Minibinder design against a bacterial lumazine-binding protein

The starting design was a 63-residue, three-helix minibinder: MSLEEEFEELLKELKRKGNDYGVFWAYMTKYYIEQARERGDDPEVEEYYRKGIKKLKKILKEQ

Its target was a bacterial lumazine-binding protein: MTNDTLDIQRIRQTVQLYFDGMYRSDVEKLKKAFHPSAALMGYFSGNLTRLPLEKWLEMVAARPSPAKNGEEYNMSLVSMDLTETVAVVKVRDYYLGLWFTDYLSLLKIEDTWRIVNKIFHHEPKVKAL

Structure prediction before any mutation:
């Protein structure tokens, strides 16, 4: 297995920890996926939002998970751009009633890949007819 | 003052102070309240308001 192939596989594993952590509100999986210094930033309901990882995890832990709410699992990797020790991954995820597009920045730290930044966009809520 | 009015006043104060964490917490709480209202679960709506008010007051106090 080449270094690029192994790196791609390990990045996919980190992204899967992110998906599973979000879907089940599994803070321990999210801590494994993210670097402790990571931050999340994006527009939520039109407001520029910036959260350190720890504060975001507190919010994740404080509410019922998508799984507990009966949401279907809809989280997938769209694209990956990898150069040596850095990567950007675009994902789409249905989370708490909204479709998000996330851009995850990752760094290779020893033999693991960690998310060091998340920027996000969510689509407006779809109105029922 | 109703629970909704009290919650909205706290959100206004968080915005005025530039407290991004508190503002985001408030909007996430509003999302769950909207879901509860769509289900017709009035006790859950009230619970989210009460818990949200308590949390937002704590965030303001710690700023």
């Amino acid at each position: 297995m080449t270094n690029d192939t192994l790196d791609i596989q390990r990045i996919r594993q980190t992204v899967q920890l992110y998906f599973d952590g979000m879907y089940r509100s599994d803070v321990e999986k999210l801590k494994k996926a993210f670097h402790p210094s990571a931050a999340l930033m994006g527009y939520f309901s039109g407001n520029l939002t910036r959260l350190p990882l720890e504060k975001w995890l507190e919010m994740v832990a404080a509410r019922p998970s998508p799984a507990k709410n009966g949401e279907e699992y809809n989280m997938s990797l769209v694209s990956m751009d990898l150069t040596e020790t850095v990567a950007v991954v675009k994902v789409r995820d249905y989370y708490l009633g909204l479709w998000f597009t996330d851009y995850l920045s990752l760094l290779k730290i020893e033999d693991t890949w960690r998310i060091v930044n998340k920027i996000f966009h969510h689509e407006p809520k779809v109105k029922a007819l | 003052m109703s629970l909704e009015e009290e919650f909205e006043e706290l959100l206004k104060e968080l915005k005025r102070k530039g407290n991004d964490y508190g503002v985001f917490w408030a909007y996430m709480t509003k999302y769950y309240i909207e879901q509860a209202r769509e289900r017709g679960d009035d006790p859950e709506v009230e619970e989210y308001y009460r818990k949200g008010i308590k949390k937002l007051k704590k965030i303001l106090k710690e700023q």

All structures, and every verdict on whether binding rose, fell or held, were computed rather than measured.

Helix 2 formed most of the starting interface. Binder Y21, F24, W25 and M28 covered a hydrophobic patch around target F44, L51 and M59, while binder Y31 and Y32 lay against target L96. Binder E38 and K55 formed salt bridges with target K125 and E58, respectively.

1. E38A and K55I replaced the residues that paired with target K125 and E58. Together they left predicted affinity as it was. Both salt bridges disappeared, as did binder Y31's hydrogen bonds to the target backbone, suggesting that these links contributed little net binding. The starting design was retained.

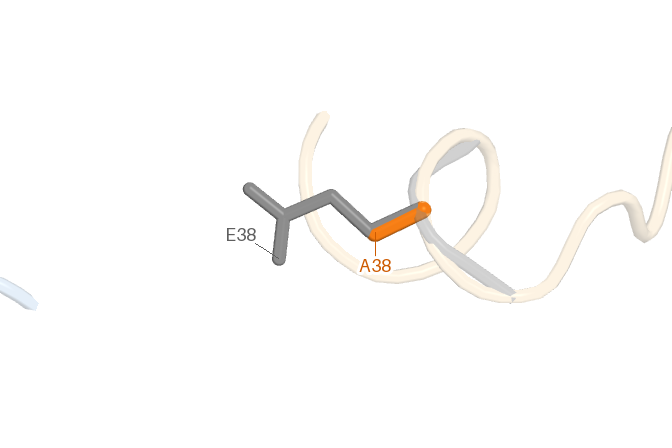
E38A, with the old binder laid onto the new pose and no target residue close enough to draw; close-ups show old side chains gray, new ones orange and target residues blue. These views use one predicted model apiece and draw its polar contacts as dashes; the description keeps to bonds found in a majority of the models.

2. W25F and M28K changed residues that touched target E58, M59, A62 and R63, and target F44 and M59, respectively. For this variant, predicted affinity fell, and it was dropped. The binder could not be placed reliably, though putting a charge against hydrophobic side chains was a plausible cost.

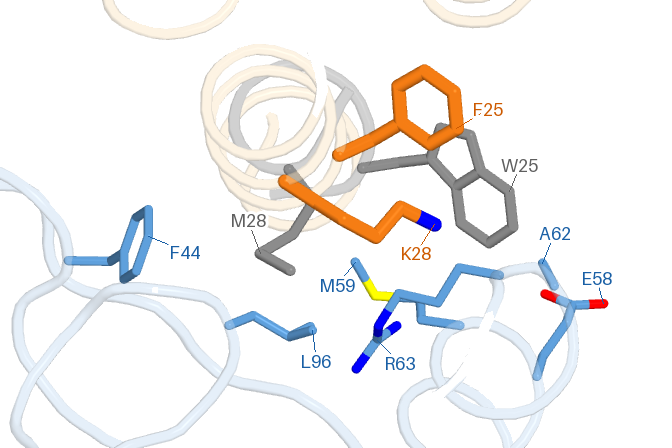
M28K and W25F, with target F44, E58, M59, A62 and R63.

3. D20W, F24I and Y48M altered one residue packed against target F44, T49, L51 and M59 (F24) and two that only grazed the target. Relative to the best design so far, modelled complex formation seemed unaffected, so none was kept. I24 reached only target F44 and M59, while W20 met target T49, so gains may have offset losses.

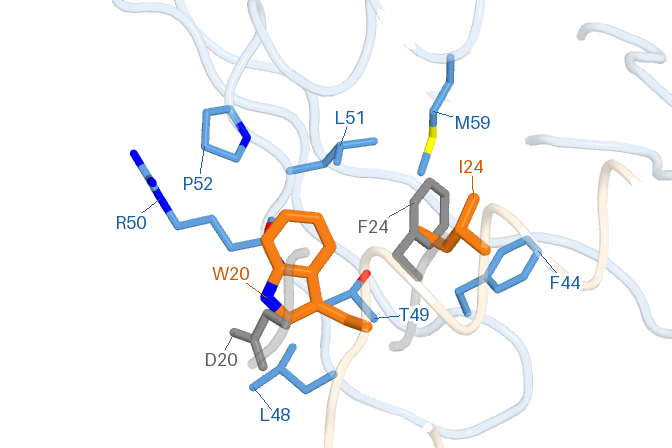
F24I and D20W, with target F44, T49, L51 and M59.

4. Y21A, Y27W and M28R replaced residues lying against target L51, K55 and M59 (Y21), F44, S45 and N47 (Y27), and F44 and M59 (M28). Under these mutations, predicted binding was worse, and they were discarded. No dependable pose emerged. Lost aromatic packing or another charge at position 28 could have been responsible.

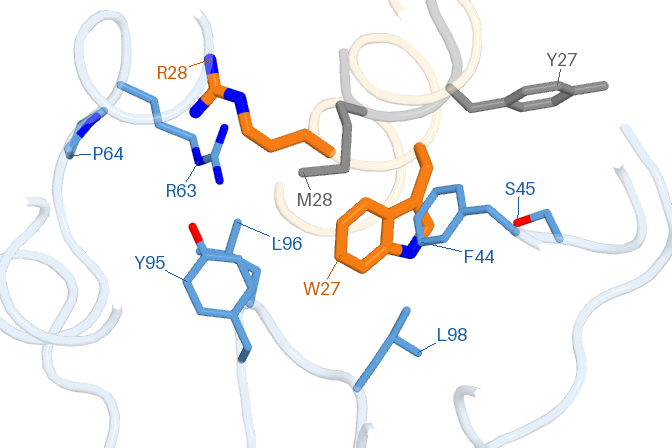
Y27W and M28R, with target F44, S45, R63 and L96.

5. D20S and F24W changed an aspartate that brushed target L48 and R50 and the ring resting on target F44, T49, L51 and M59. The pair improved predicted affinity and was carried forward. W24 kept those contacts, reached target W56 and F120, and hydrogen-bonded to target T49, while S20 bonded to the backbone of target R50. The larger ring probably filled the patch better, although either mutation could have helped.

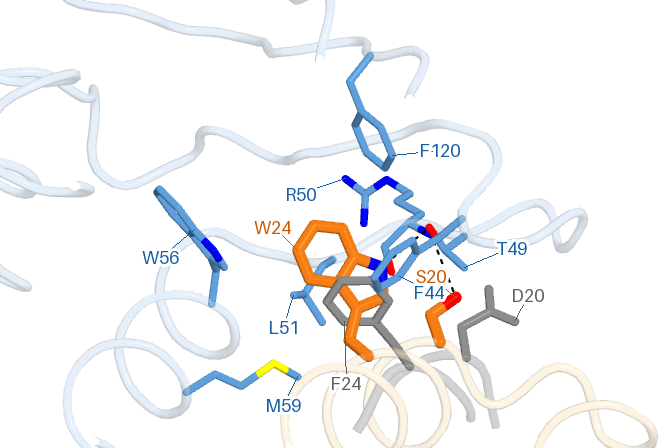
F24W and D20S, with target F44, T49, R50, W56 and F120.

6. M28W and R39Y replaced a methionine now touching target M59 and L96 and an arginine now hydrogen-bonded to target N69. For this variant, predicted affinity fell below that of the best design so far, which stayed in place. The binding geometry was uncertain, so crowding by the tryptophan was only a conjecture.

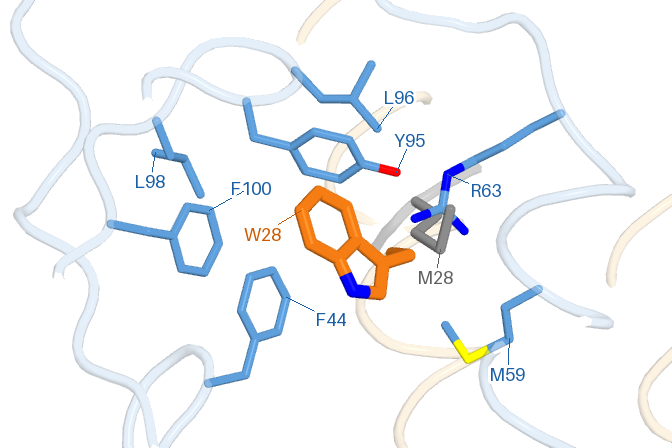
M28W, with target F44, M59, Y95, L96 and F100.

7. R39Y alone exchanged the arginine bonded to target N69 for tyrosine. In the prediction it seemed to disfavor complex formation, and it was not kept. Without a reliable pose the cause remained open, but the previous result could not be blamed on M28W alone.

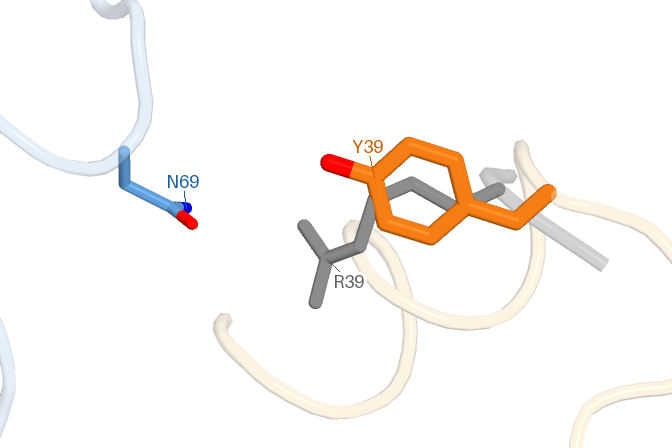
R39Y, with target N69.

8. K15R changed a helix 1 lysine that rested on target N47. Under this mutation, predicted binding was unaffected, and the lysine stayed. The arginine preserved the charge but made no lasting contact, suggesting that this bit of packing mattered little.

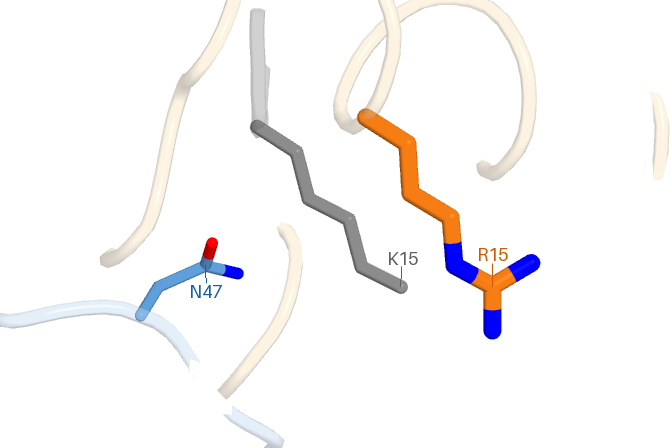
K15R, with target N47.

9. S20M and R39Y replaced the hydrogen-bonding partners of the target's R50 backbone and N69. The pair greatly weakened predicted affinity and was rejected. No trustworthy pose was found. Because the drop exceeded that for R39Y alone, losing the small, hydrogen-bonding serine probably added a cost.

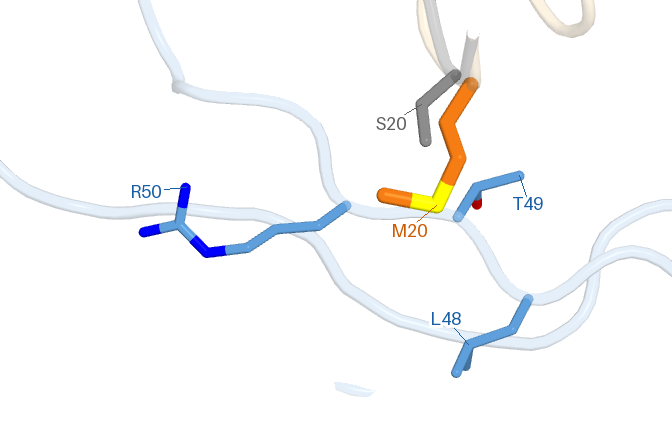
S20M, with the variant laid onto the earlier design's pose beside target L48, T49 and R50.

10. V23F, Y31L and R39I came together. V23 had skimmed target N47, Y31 had touched target L96 and G97 and bonded to target E71, and R39 had bonded to target N69. For this variant, predicted affinity fell, and it was set aside. Its placement was unresolved, though removing two polar groups facing polar partners may have hurt.

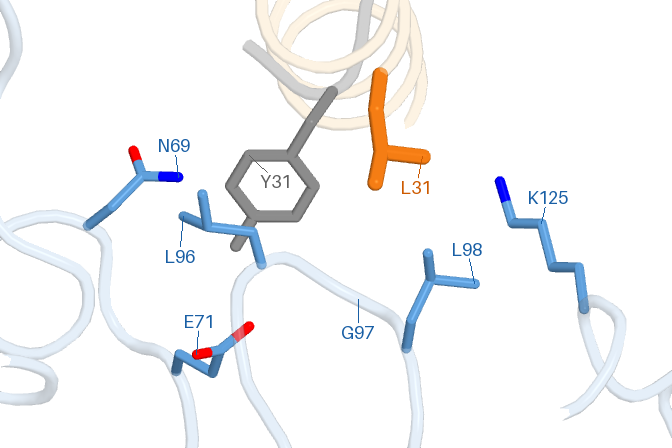
Y31L, with the variant laid onto the earlier design's pose beside target E71, L96 and G97.

11. Y31R replaced the tyrosine that contacted target E71, L96 and G97. Relative to the best design so far, it was predicted to favor complex formation, and it was adopted. R31 hydrogen-bonded to the backbone of target L96 and lay along target L96 and L98. Its long stem and polar tip apparently suited this loop despite the nearby positive charge of target K125. Binder R39's bond to target N69 vanished, so that link seemed dispensable.

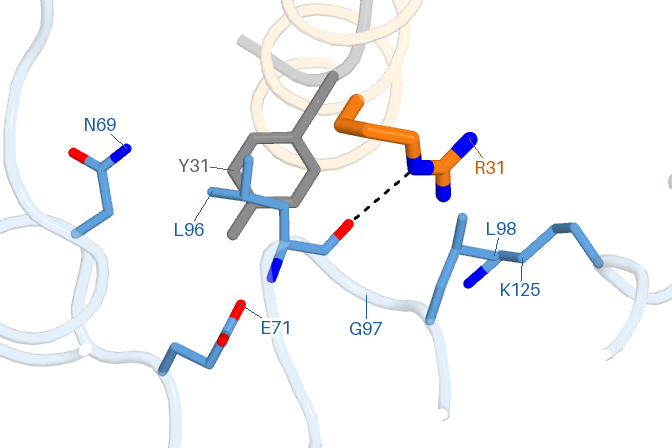
Y31R, with target E71, L96, L98 and K125.

12. L11K and P43K changed residues in helices 1 and 3 that had no persistent target contact. Under these mutations, predicted binding was better, and both were kept. Neither lysine engaged the target, although binder S20, V23 and Y27 gained packing against target R50, T49 and L98, respectively, and some contacts with target S45 and N47 were lost. The contacts offered no direct explanation.

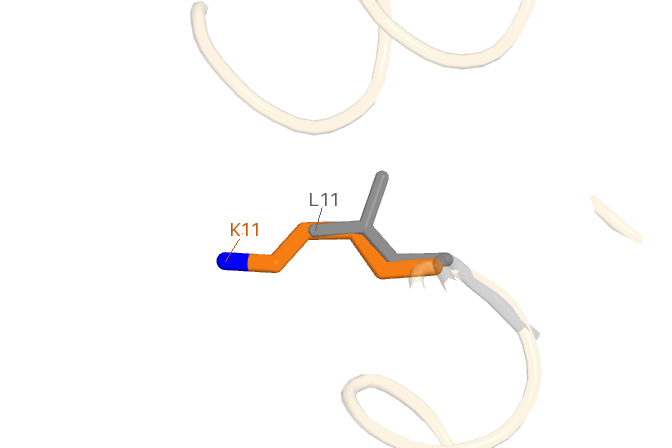
L11K, with no target residue close enough to draw.

13. W24L, Q35R and E38V replaced the tryptophan spanning the hydrophobic patch, a glutamine bonded to target N69 and E71, and a glutamate grazing target K125. For this variant, predicted affinity fell sharply, and it was dropped. L24 touched only target F44 and M59, and binder S20 lost its backbone bond. R35's new bonds to the backbone of target N69 and G70 apparently could not compensate.

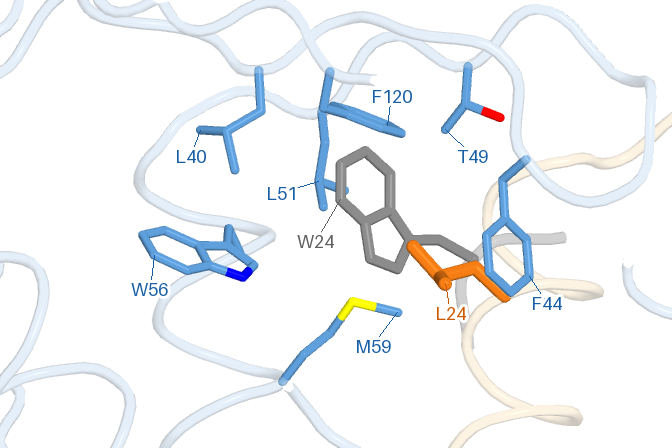
W24L, with target L40, F44, W56, M59 and F120.

14. S20V and W24L changed the serine bonded to target R50 and the tryptophan whose reach included target L40, W56 and F120. In the model they seemed to disfavor complex formation strongly, and neither was kept. L24 missed those three hydrophobic residues, and V20 had no hydroxyl for the backbone bond. Both losses probably contributed.

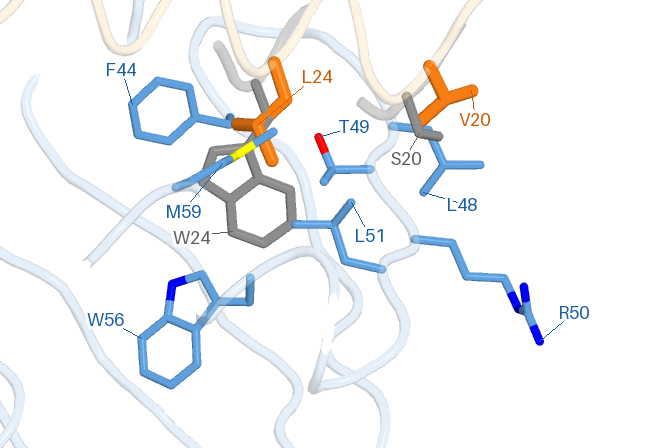
W24L and S20V, with target F44, T49, R50, W56 and M59.

15. K15L, W24Y and T29Q altered residues contacting target N47, the hydrophobic patch and target R63, respectively. Under this set, predicted binding was far worse, and it was discarded. L15 and Q29 kept their partners, but Y24 missed target L40, W56 and F120, and binder S20 again lost its bond. This pointed to a need for tryptophan's reach, which a single aromatic ring lacked.

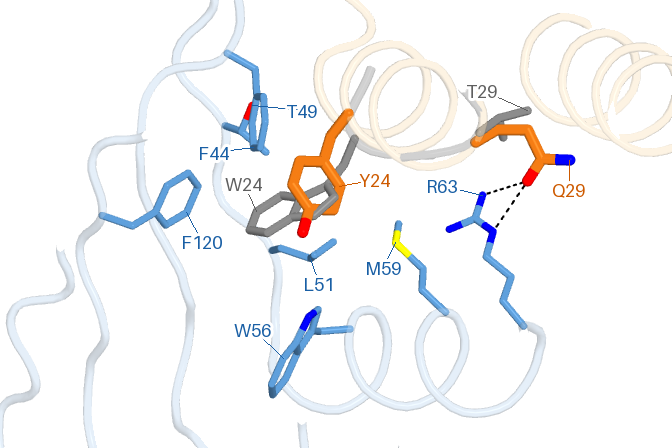
W24Y and T29Q, with target F44, W56, M59, R63 and F120.

16. K15D and K55Q replaced lysines that rested on target N47 and brushed target E58. The pair weakened predicted affinity and was not adopted. D15 scarcely reached target N47, and Q55 made no stable contact. Similar contact losses had been tolerated earlier, so the shift toward negative charge may have mattered more.

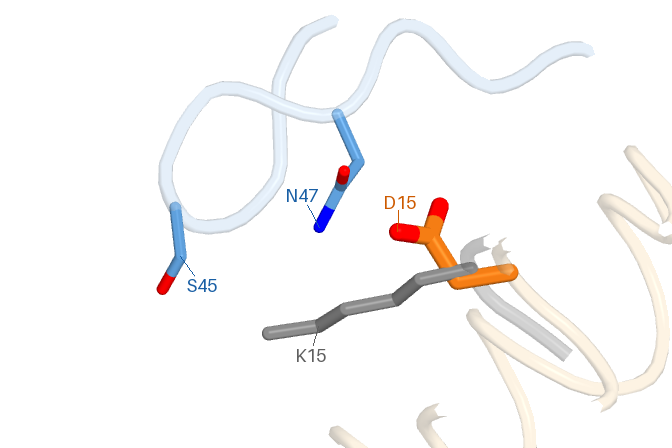
K15D, with target S45 and N47.

17. G18D, Y21F and K30G changed two residues without lasting contacts and a tyrosine that lay on target L51, K55 and M59 and bonded to target E58. For this variant, predicted affinity rose, and all three were carried forward. F21 kept the packing, D18 grazed target N47 and L48, and G30 made no contact. Binder K55 regained its salt bridge with target E58, and binder M28 met target M59. The hydroxyl appeared unnecessary, but no single mutation could be credited.

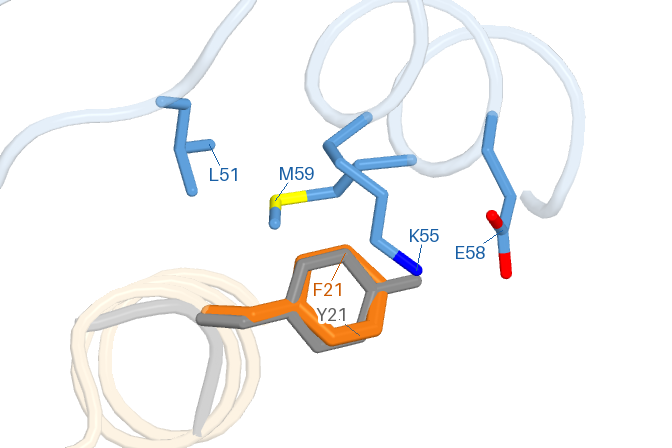
Y21F, with target L51, K55, E58 and M59.

18. E34T and Y48E replaced a glutamate salt-bridged to target K125 and a tyrosine skimming target R63 and P64. Relative to the best design so far, they were predicted to disfavor complex formation and were dropped. E48 formed a salt bridge with target R63, but T34 lost target K125 and binder W25 no longer touched target R63. The new ion pair apparently did not repay those losses.

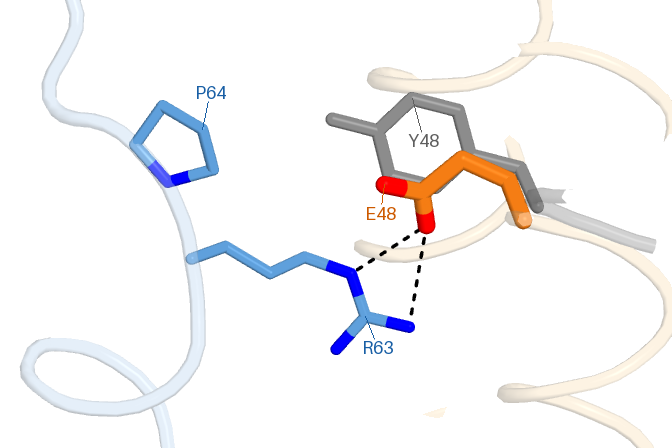
Y48E, with target R63 and P64.

19. E8V and G40K changed helix 1 and loop residues with no regular target contact. Under these mutations, predicted binding was essentially unaffected, and neither was kept. V8 touched target L129, K40 stayed free, and binder E34 lost packing against target K125. These peripheral changes were probably small or cancelled out.

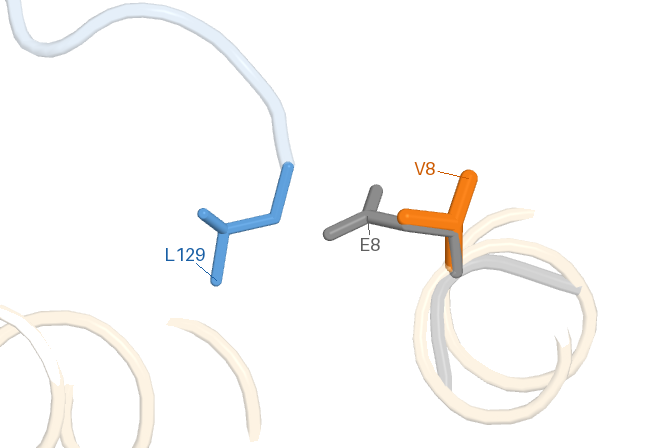
E8V, with target L129.

The best design overall was variant 17, which carried L11K, G18D, D20S, Y21F, F24W, K30G, Y31R and P43K: MSLEEEFEELKKELKRKDNSFGVWWAYMTGRYIEQARERGDDKEVEEYYRKGIKKLKKILKEQ

It was predicted to bind far better than the start, with a confidently modelled interface.

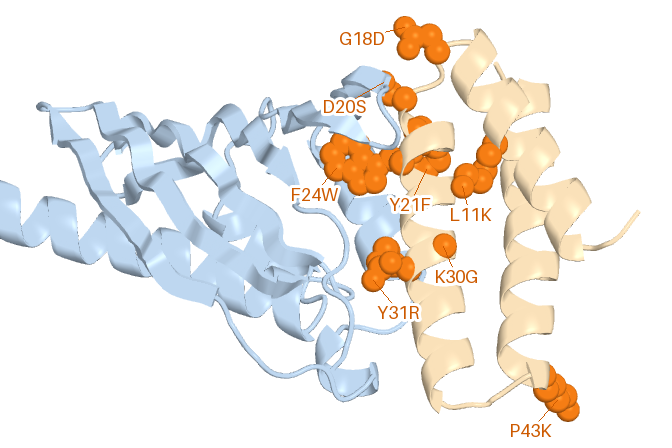
The final complex, with the target pale blue, the binder pale orange and side chains that differ from the start as orange spheres.

The predictions favored a helix with a broad hydrophobic face, centred on tryptophan at binder position 24 against target L40, F44, T49, L51, W56, M59 and F120. Aromatic residues at 21, 25, 27 and 32 and methionine at 28 completed that face. At its edges, they favored side chains able to hydrogen-bond to the target backbone: a small serine at 20 for target R50 and a long arginine at 31 for target L96. The preferred design also had glutamate at 34 facing target K125, and lysines at 11 and 43 whose role was unexplained.

The predictions disfavored tyrosine at binder position 39, and combinations that shrank W24, made position 20 hydrophobic in place of serine, put a charge or a bulky ring at 28, or made position 15 acidic. Peripheral salt bridges were a less dependable guide to predicted affinity than full coverage of the hydrophobic patch.